# Interface mutations in a minibinder against a GCN5-related N-acetyltransferase

The target was the GCN5-related N-acetyltransferase of *Microcella alkaliphila*.

Target sequence: MTYEVRTATAGDATVPTQRIAVAERDAEIIGFASSGPPLDESDRATGAGRQLYTLYVLAEHHGTGIGQQLLDAVVTDEDDTVRWVAKRNPRAQAFYRRNGFRFDGTVKPDDRVPTFLEARMVRIAE

Starting binder sequence: MKVRKLTKAELSALEEVRDLLAENGFDPEFFYKLSEESEDSFSKNLYRFMAKMIEKYKNGDIVIDDFPFHFFQ

Here is the predicted structure of the unmutated complex.
């Protein structure tokens, strides 16, 4: 978690800071996660104050609980969070569903590869 | 295995990787070479991790939402 890299700004309450975590095994980096403020007005309109930008674990380390630890390092139970997930990635979708994320019905083509569809998931803190 | 926060020095190294990706594109050999030349343990490991991610992305071994397009916001 990267709360300490937050820039000193007067009235520091308008935008959540980025949080970044790495996963390591034997001094090797095997995974990475980052979160921060929603990037798009439509994502902000969900009411979520945080977006999970990246969560990646090398395939060799899937199923080890590292993905969960990375998610918990960058998103707390108090964060209303949005995540865009590839429609063709059922493993990632299942992971987010187990973590309280639910599809909100929004689907879009990826900005960089338009034939690739992404679906938005949202987790609302209780 | 261990998940941890980055130090300020490590965050600086991460920001440098973002700039290197923008300037040098998606070339895994570039990052493998940087890893071999680095004496700093974190930077060495970070560059190698980046090279592995680039290889998997170019080979089609990872889906688009696994590659960190917003890696450094």
């Amino acid at each position: 978690m990267t709360y300490e890299v937050r820039t000193a700004t007067a009235g520091d309450a308008t935008v959540p800071t980025q949080r970044i975590a790495v996963a390591e095994r034997d001094a090797e980096i095997i995974g990475f996660a980052s979160s921060g403020p929603p990037l798009d007005e439509s994502d902000r309109a969900t009411g979520a104050g945080r977006q999970l930008y990246t969560l990646y674990v090398l395939a060799e380390h899937h199923g080890t609980g590292i993905g969960q630890q990375l998610l918990d390092a960058v998103v707390t139970d108090e964060d209303d969070t949005v995540r865009w997930v590839a429609k063709r990635n059922p493993r990632a979708q299942a992971f987010y569903r187990r973590n309280g994320f639910r599809f909100d019905g929004t689907v879009k083509p990826d900005d960089r590869v338009p034939t690739f569809l992404e679906a938005r998931m949202v987790r609302i803190a209780e | 295995m261990k998940v941890r926060k980055l130090t300020k020095a490590e965050l600086s190294a991460l920001e440098e990787v973002r700039d290197l990706l923008a300037e040098n594109g998606f070339d895994p050999e570039f990052f493998y070479k940087l890893s071999e030349e680095s004496e700093d343990s974190f930077s060495k490991n970070l560059y190698r991790f980046m090279a592995k991610m680039i290889e998997k992305y170019k080979n089609g071994d990872i889906v688009i939402d696994d590659f960190p397009f917003h890696f450094f916001q």

All structures and binding outcomes described here were predicted, and none was tested by experiment.

## The N-terminal loop and helix 3

The first step made K5R in the binder's N-terminal loop, where the lysine had only grazed target I20. Computed binding was essentially unchanged, and the starting design remained the baseline. The arginine packed against target R19, a contact perhaps offset by repulsion between their positive charges.

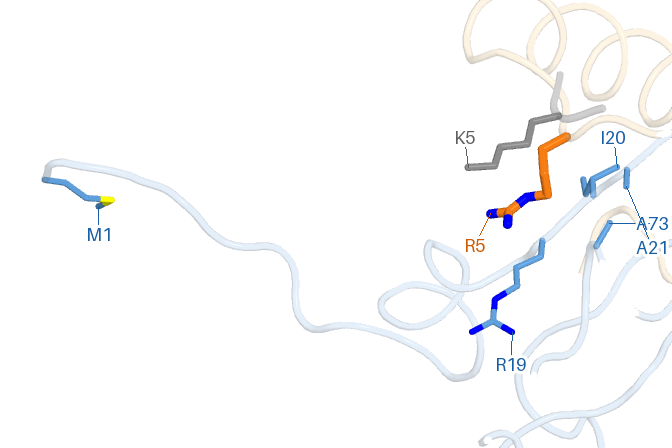
K5R near target R19 and I20, with the old side chain in gray, the new one in orange and target residues in blue. In every panel, a dashed line is a polar contact in that particular model; the discussion ignores those that don't recur across predictions.

Step 2 combined F26D, at a loop position without stable target contact, with M53V in helix 3, where methionine lay against target Y56. The design was predicted to bind better and became the baseline. Valine kept that contact, while the pose shifted: binder K2 formed a backbone hydrogen bond with target V5, and binder R4 a salt bridge with target E4. This repositioning may explain the gain, but neither mutation could be credited alone.

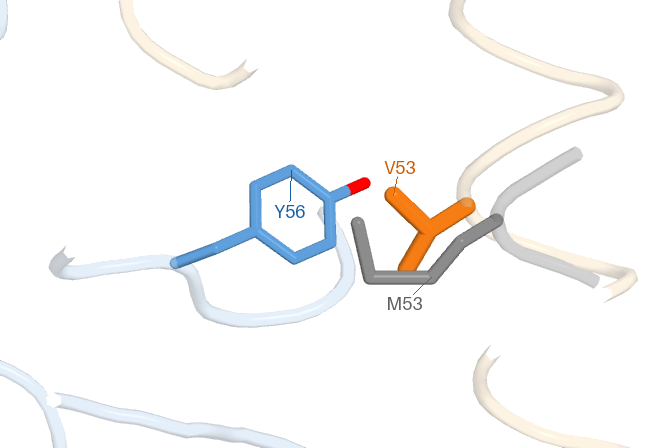
M53V beside target Y56.

Step 3 paired E10K in helix 1, where glutamate formed a salt bridge with target R6, with F49Y in helix 3, where phenylalanine sat among target I29, I30, G31, F32, Y56 and L58. It scored below the baseline and was dropped. Tyrosine retained most of the packing and hydrogen-bonded to the backbone of target Y56, whereas lysine found no lasting partner. The lost salt bridge was a plausible cause.

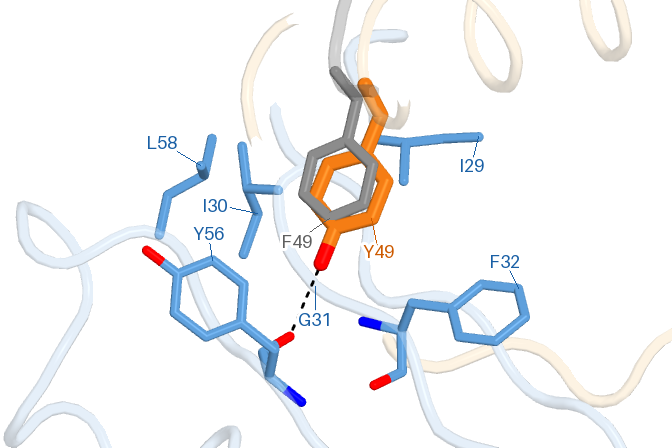
F49Y among target I29, I30, G31, F32, Y56 and L58.

In step 4, F49L replaced the same ring, and D65L replaced a loop aspartate that touched target V85 and hydrogen-bonded to the backbone of target A86. Computed binding fell sharply, so the baseline stood. No reliable pose emerged. Leucine may have been too small to cover the ring's broad patch, though the two mutations could not be separated.

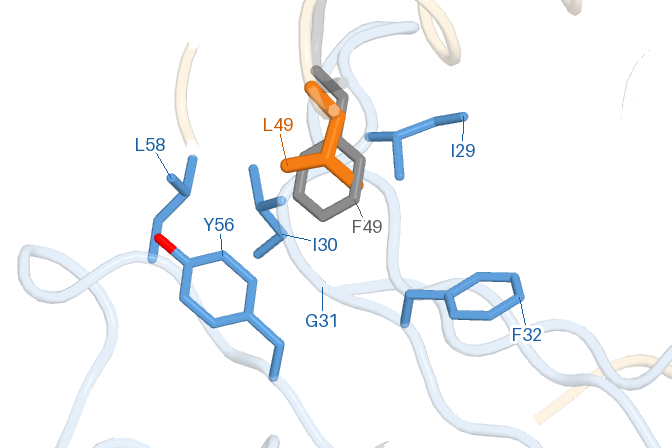
F49L with target I29, I30, G31, F32, Y56 and L58.

## Helix 1 and the target's first strand

Step 5 introduced L6F and L11K. Binder L6, in the N-terminal loop, had rested on target R6, T7 and A8 and shared a backbone hydrogen bond with that threonine; binder L11, in helix 1, had touched target A8. The variant was predicted to bind worse and was discarded. Phenylalanine reached target V22, but the backbone bond was lost in a shifted pose, and lysine merely brushed target T9. The bulkier ring may have displaced the loop.

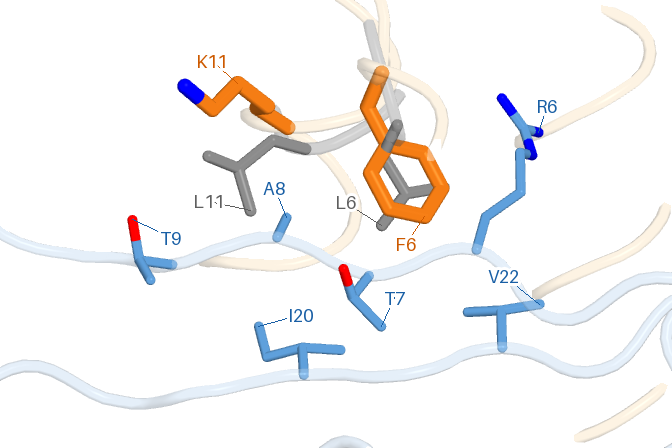
L6F and L11K near target R6, T7, A8, T9 and V22.

Step 6 made E10W alone, replacing the binder's salt-bridge partner for target R6. It scored far below the baseline and was rejected. Tryptophan made no stable contact, the pose moved, and the N-terminal loop lost its backbone pairing with target V5. The glutamate's charge had probably helped to position this region, though the added bulk may also have mattered.

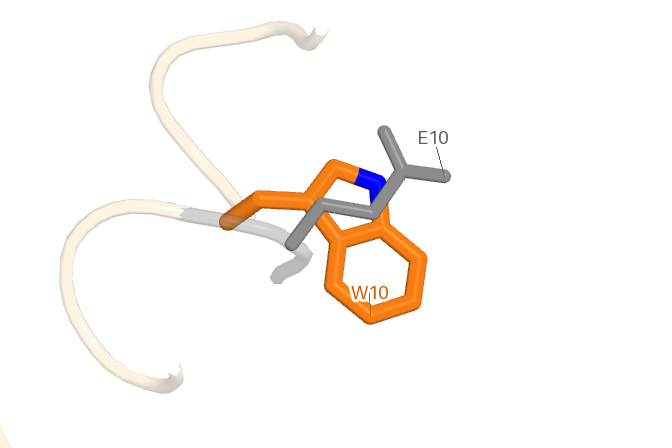
E10W, with the old binder laid onto the new pose and no target residue near enough to be drawn.

## The terminal loops and adjoining helices

Step 7 changed both terminal loops, with V3L, where valine skimmed target V5 and T7, and F67W, where phenylalanine had no consistent partner. Computed binding went down, and neither mutation was kept. Leucine packed against target V5 and tryptophan against target T54, while binder Q73 left target Y53. These contacts did not clearly explain the decline.

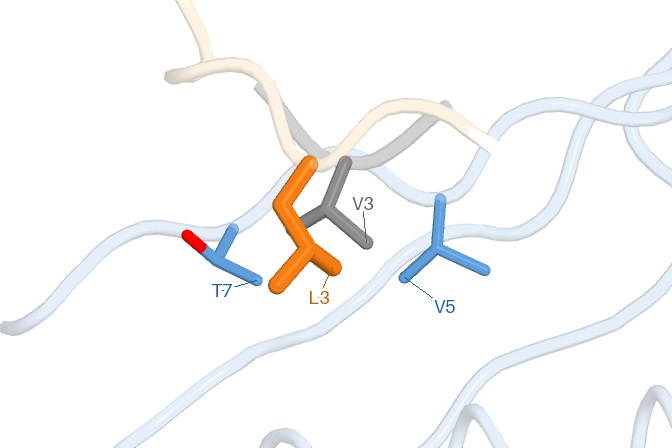
V3L beside target V5 and T7.

In step 8, E10S replaced the glutamate facing target R6, and V63Y replaced a loop valine lying against target N89. The pair scored below the baseline and was set aside. Tyrosine touched target R88 as well as N89, but serine held no stable contact. As with the other substitutions of binder E10, the missing salt bridge probably contributed.

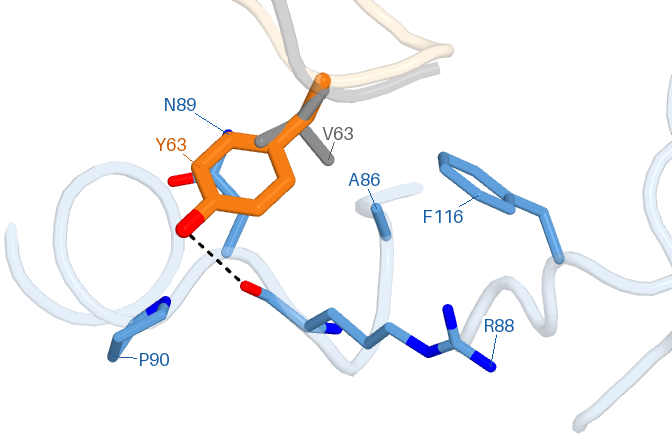
V63Y near target A86, R88, N89, P90 and F116.

Step 9 made H70I in the C-terminal loop, where the histidine's backbone hydrogen-bonded to target T54. The design was predicted to bind worse, leaving the baseline in place. Isoleucine packed against target Y53 instead, and contacts at the binder's N terminus rearranged. No single contact change clearly accounted for the result.

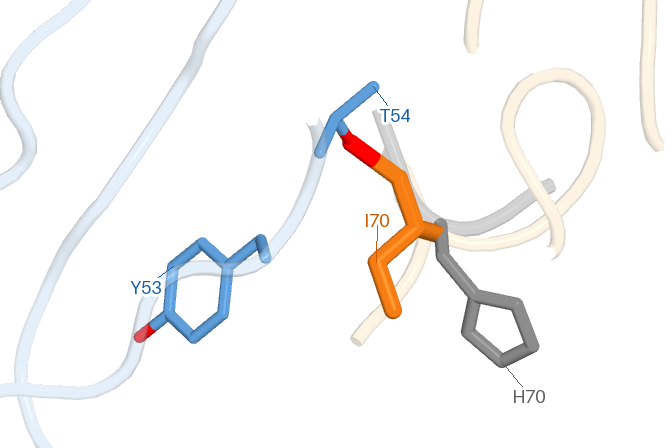
H70I beside target Y53 and T54.

Step 10 made F42N in helix 3, where the ring had leaned on target I29. Computed binding declined, and the mutation was dropped. Asparagine only grazed target E24 and I29, and the pose shifted, suggesting that a small polar side chain could not replace hydrophobic packing against the isoleucine.

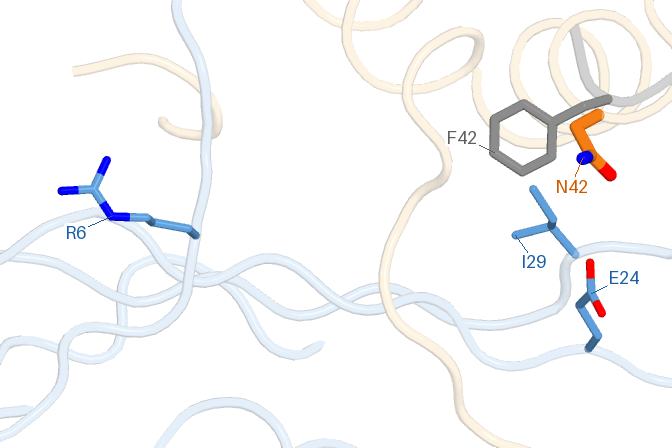
F42N with target R6, E24 and I29.

Step 11, F67M, returned to the loop phenylalanine that lacked a stable partner. It scored about level with the baseline, which was retained. Methionine likewise made no lasting contact. Nearby backbone hydrogen bonds to target T54 and S34 disappeared, implying that this loop could rearrange at little cost.

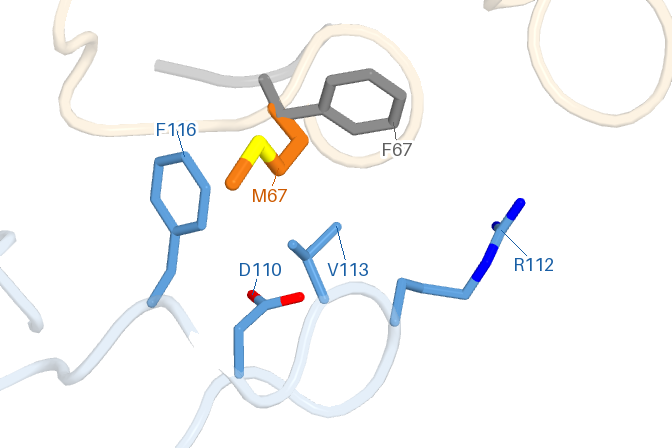
F67M near target D110, R112, V113 and F116.

Step 12 combined M1I, where methionine touched target Y3, I66 and Q69, with L6N, where leucine lay along target R6, T7 and A8. The variant was predicted to bind far worse and was rejected. In the altered pose, isoleucine touched only target I66, and asparagine had no steady partner. Removing the hydrophobic leucine probably released the loop from the strand, although M1I may have contributed.

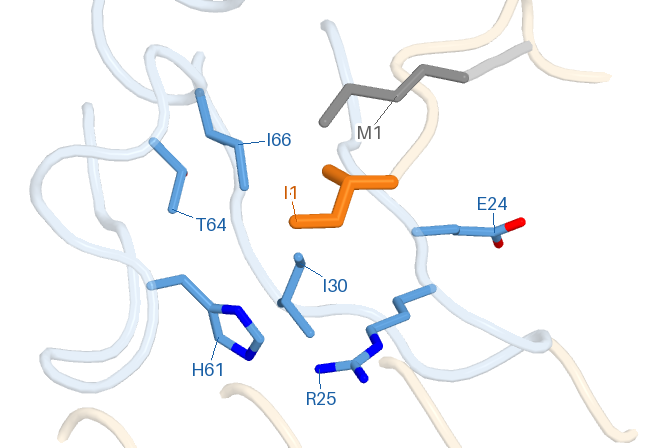
M1I, with the old binder laid onto the new pose, near target R25, I30, T64 and I66.

Step 13 revisited L6F at that strand, now with L46V in helix 3, where leucine contacted target I29. It scored below the baseline and was not kept. Valine preserved its contact, while phenylalanine again reached target V22 and lost the backbone bond to target T7 as the pose shifted. This recurrence implicated L6F without isolating it.

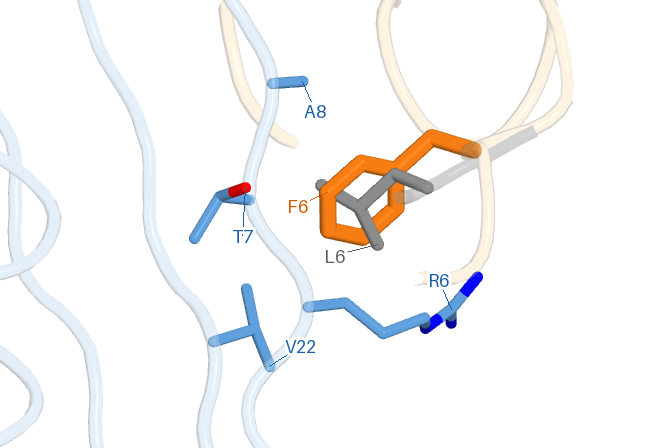
L6F with target R6, T7, A8 and V22.

## Polar contacts along the loops and helix 3

Step 14 made V63N alone, at the loop valine resting on target N89. Computed binding went up, and this design became the baseline. Asparagine kept the packing and hydrogen-bonded to target N89, as binder D65 now also did, while binder K56 gained a salt bridge with target E60. A compact amide probably suited this polar neighbour better than valine had.

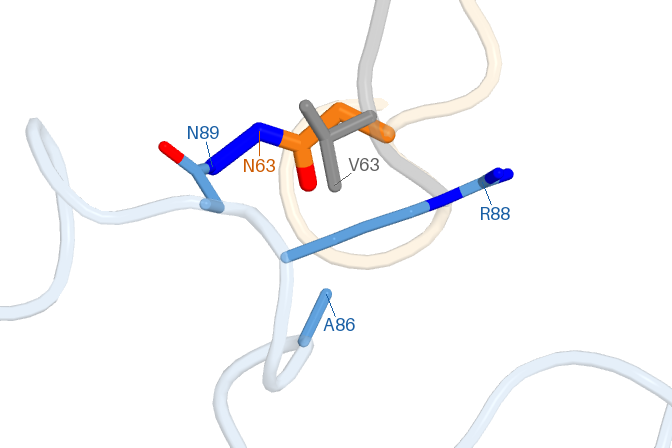
V63N beside target A86, R88 and N89.

Step 15 joined R4K in the N-terminal loop to N45S in helix 3. The arginine had formed a salt bridge with target E4 and backbone bonds with target V5 and T7, close to the positive target R6. The asparagine had touched target I29 and hydrogen-bonded to the backbone of target A27. The design scored above the baseline and replaced it. Lysine kept the salt bridge and the pairing with target T7, though not V5; serine packed against target E28 and I29 and bonded to the latter's backbone. Reduced repulsion from target R6 or a closer helix fit may have helped.

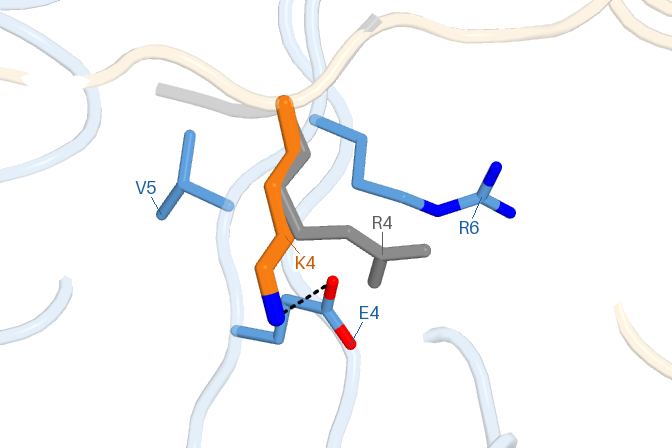
R4K beside target E4, V5 and R6.

Step 16 made D65S and H70D in the C-terminal loop. The aspartate had engaged target R83, V85, A86 and N89, whereas the histidine by then scarcely reached target T54. Computed binding held roughly steady, and the baseline was kept. Serine retained the backbone bond to target R83 and touched target E118, while the new aspartate made no stable contact. New packing of binder F67 against target F32, T54 and Y56 may have offset the losses.

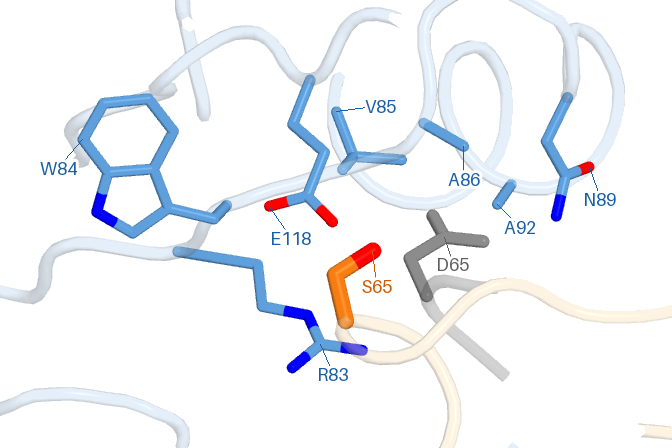
D65S near target R83, V85, A86, N89 and E118.

## The interface as a whole

The best design came from step 15, carried R4K, F26D, N45S, M53V and V63N, and was predicted to bind far better than the starting design.

Final binder sequence: MKVKKLTKAELSALEEVRDLLAENGDDPEFFYKLSEESEDSFSKSLYRFMAKVIEKYKNGDINIDDFPFHFFQ

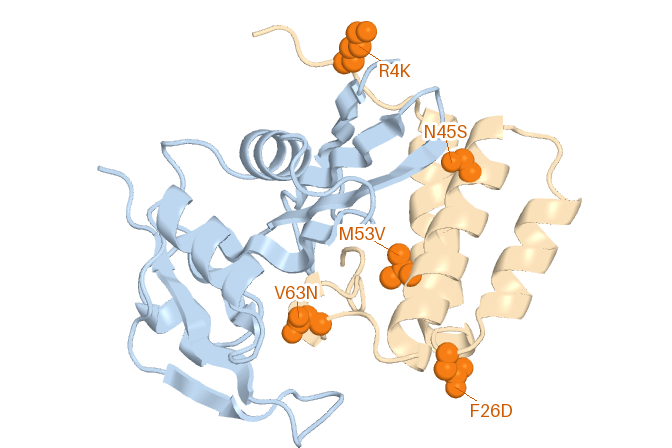
The final complex, with the target in pale blue, the binder in pale orange and side chains that differ from the start as orange spheres.

Along the target's first strand, the predictions favored leucine at binder position 6, with its backbone paired to target T7, and glutamate at position 10, opposite target R6. On helix 3 they favored phenylalanine at position 42 against target I29 and, less certainly, at position 49 across the patch around target F32 and Y56. In the C-terminal loop, they preferred asparagine at position 63 beside target N89. Binder K4, D26, S45 and V53 were supported only as members of pairs.

The predictions disfavored designs that removed the acidic side chain at binder position 10, placed an aromatic or small polar residue at position 6, gave up the ring at position 42 or 49, or put isoleucine at position 70. Larger side chains often added contacts without improving computed binding.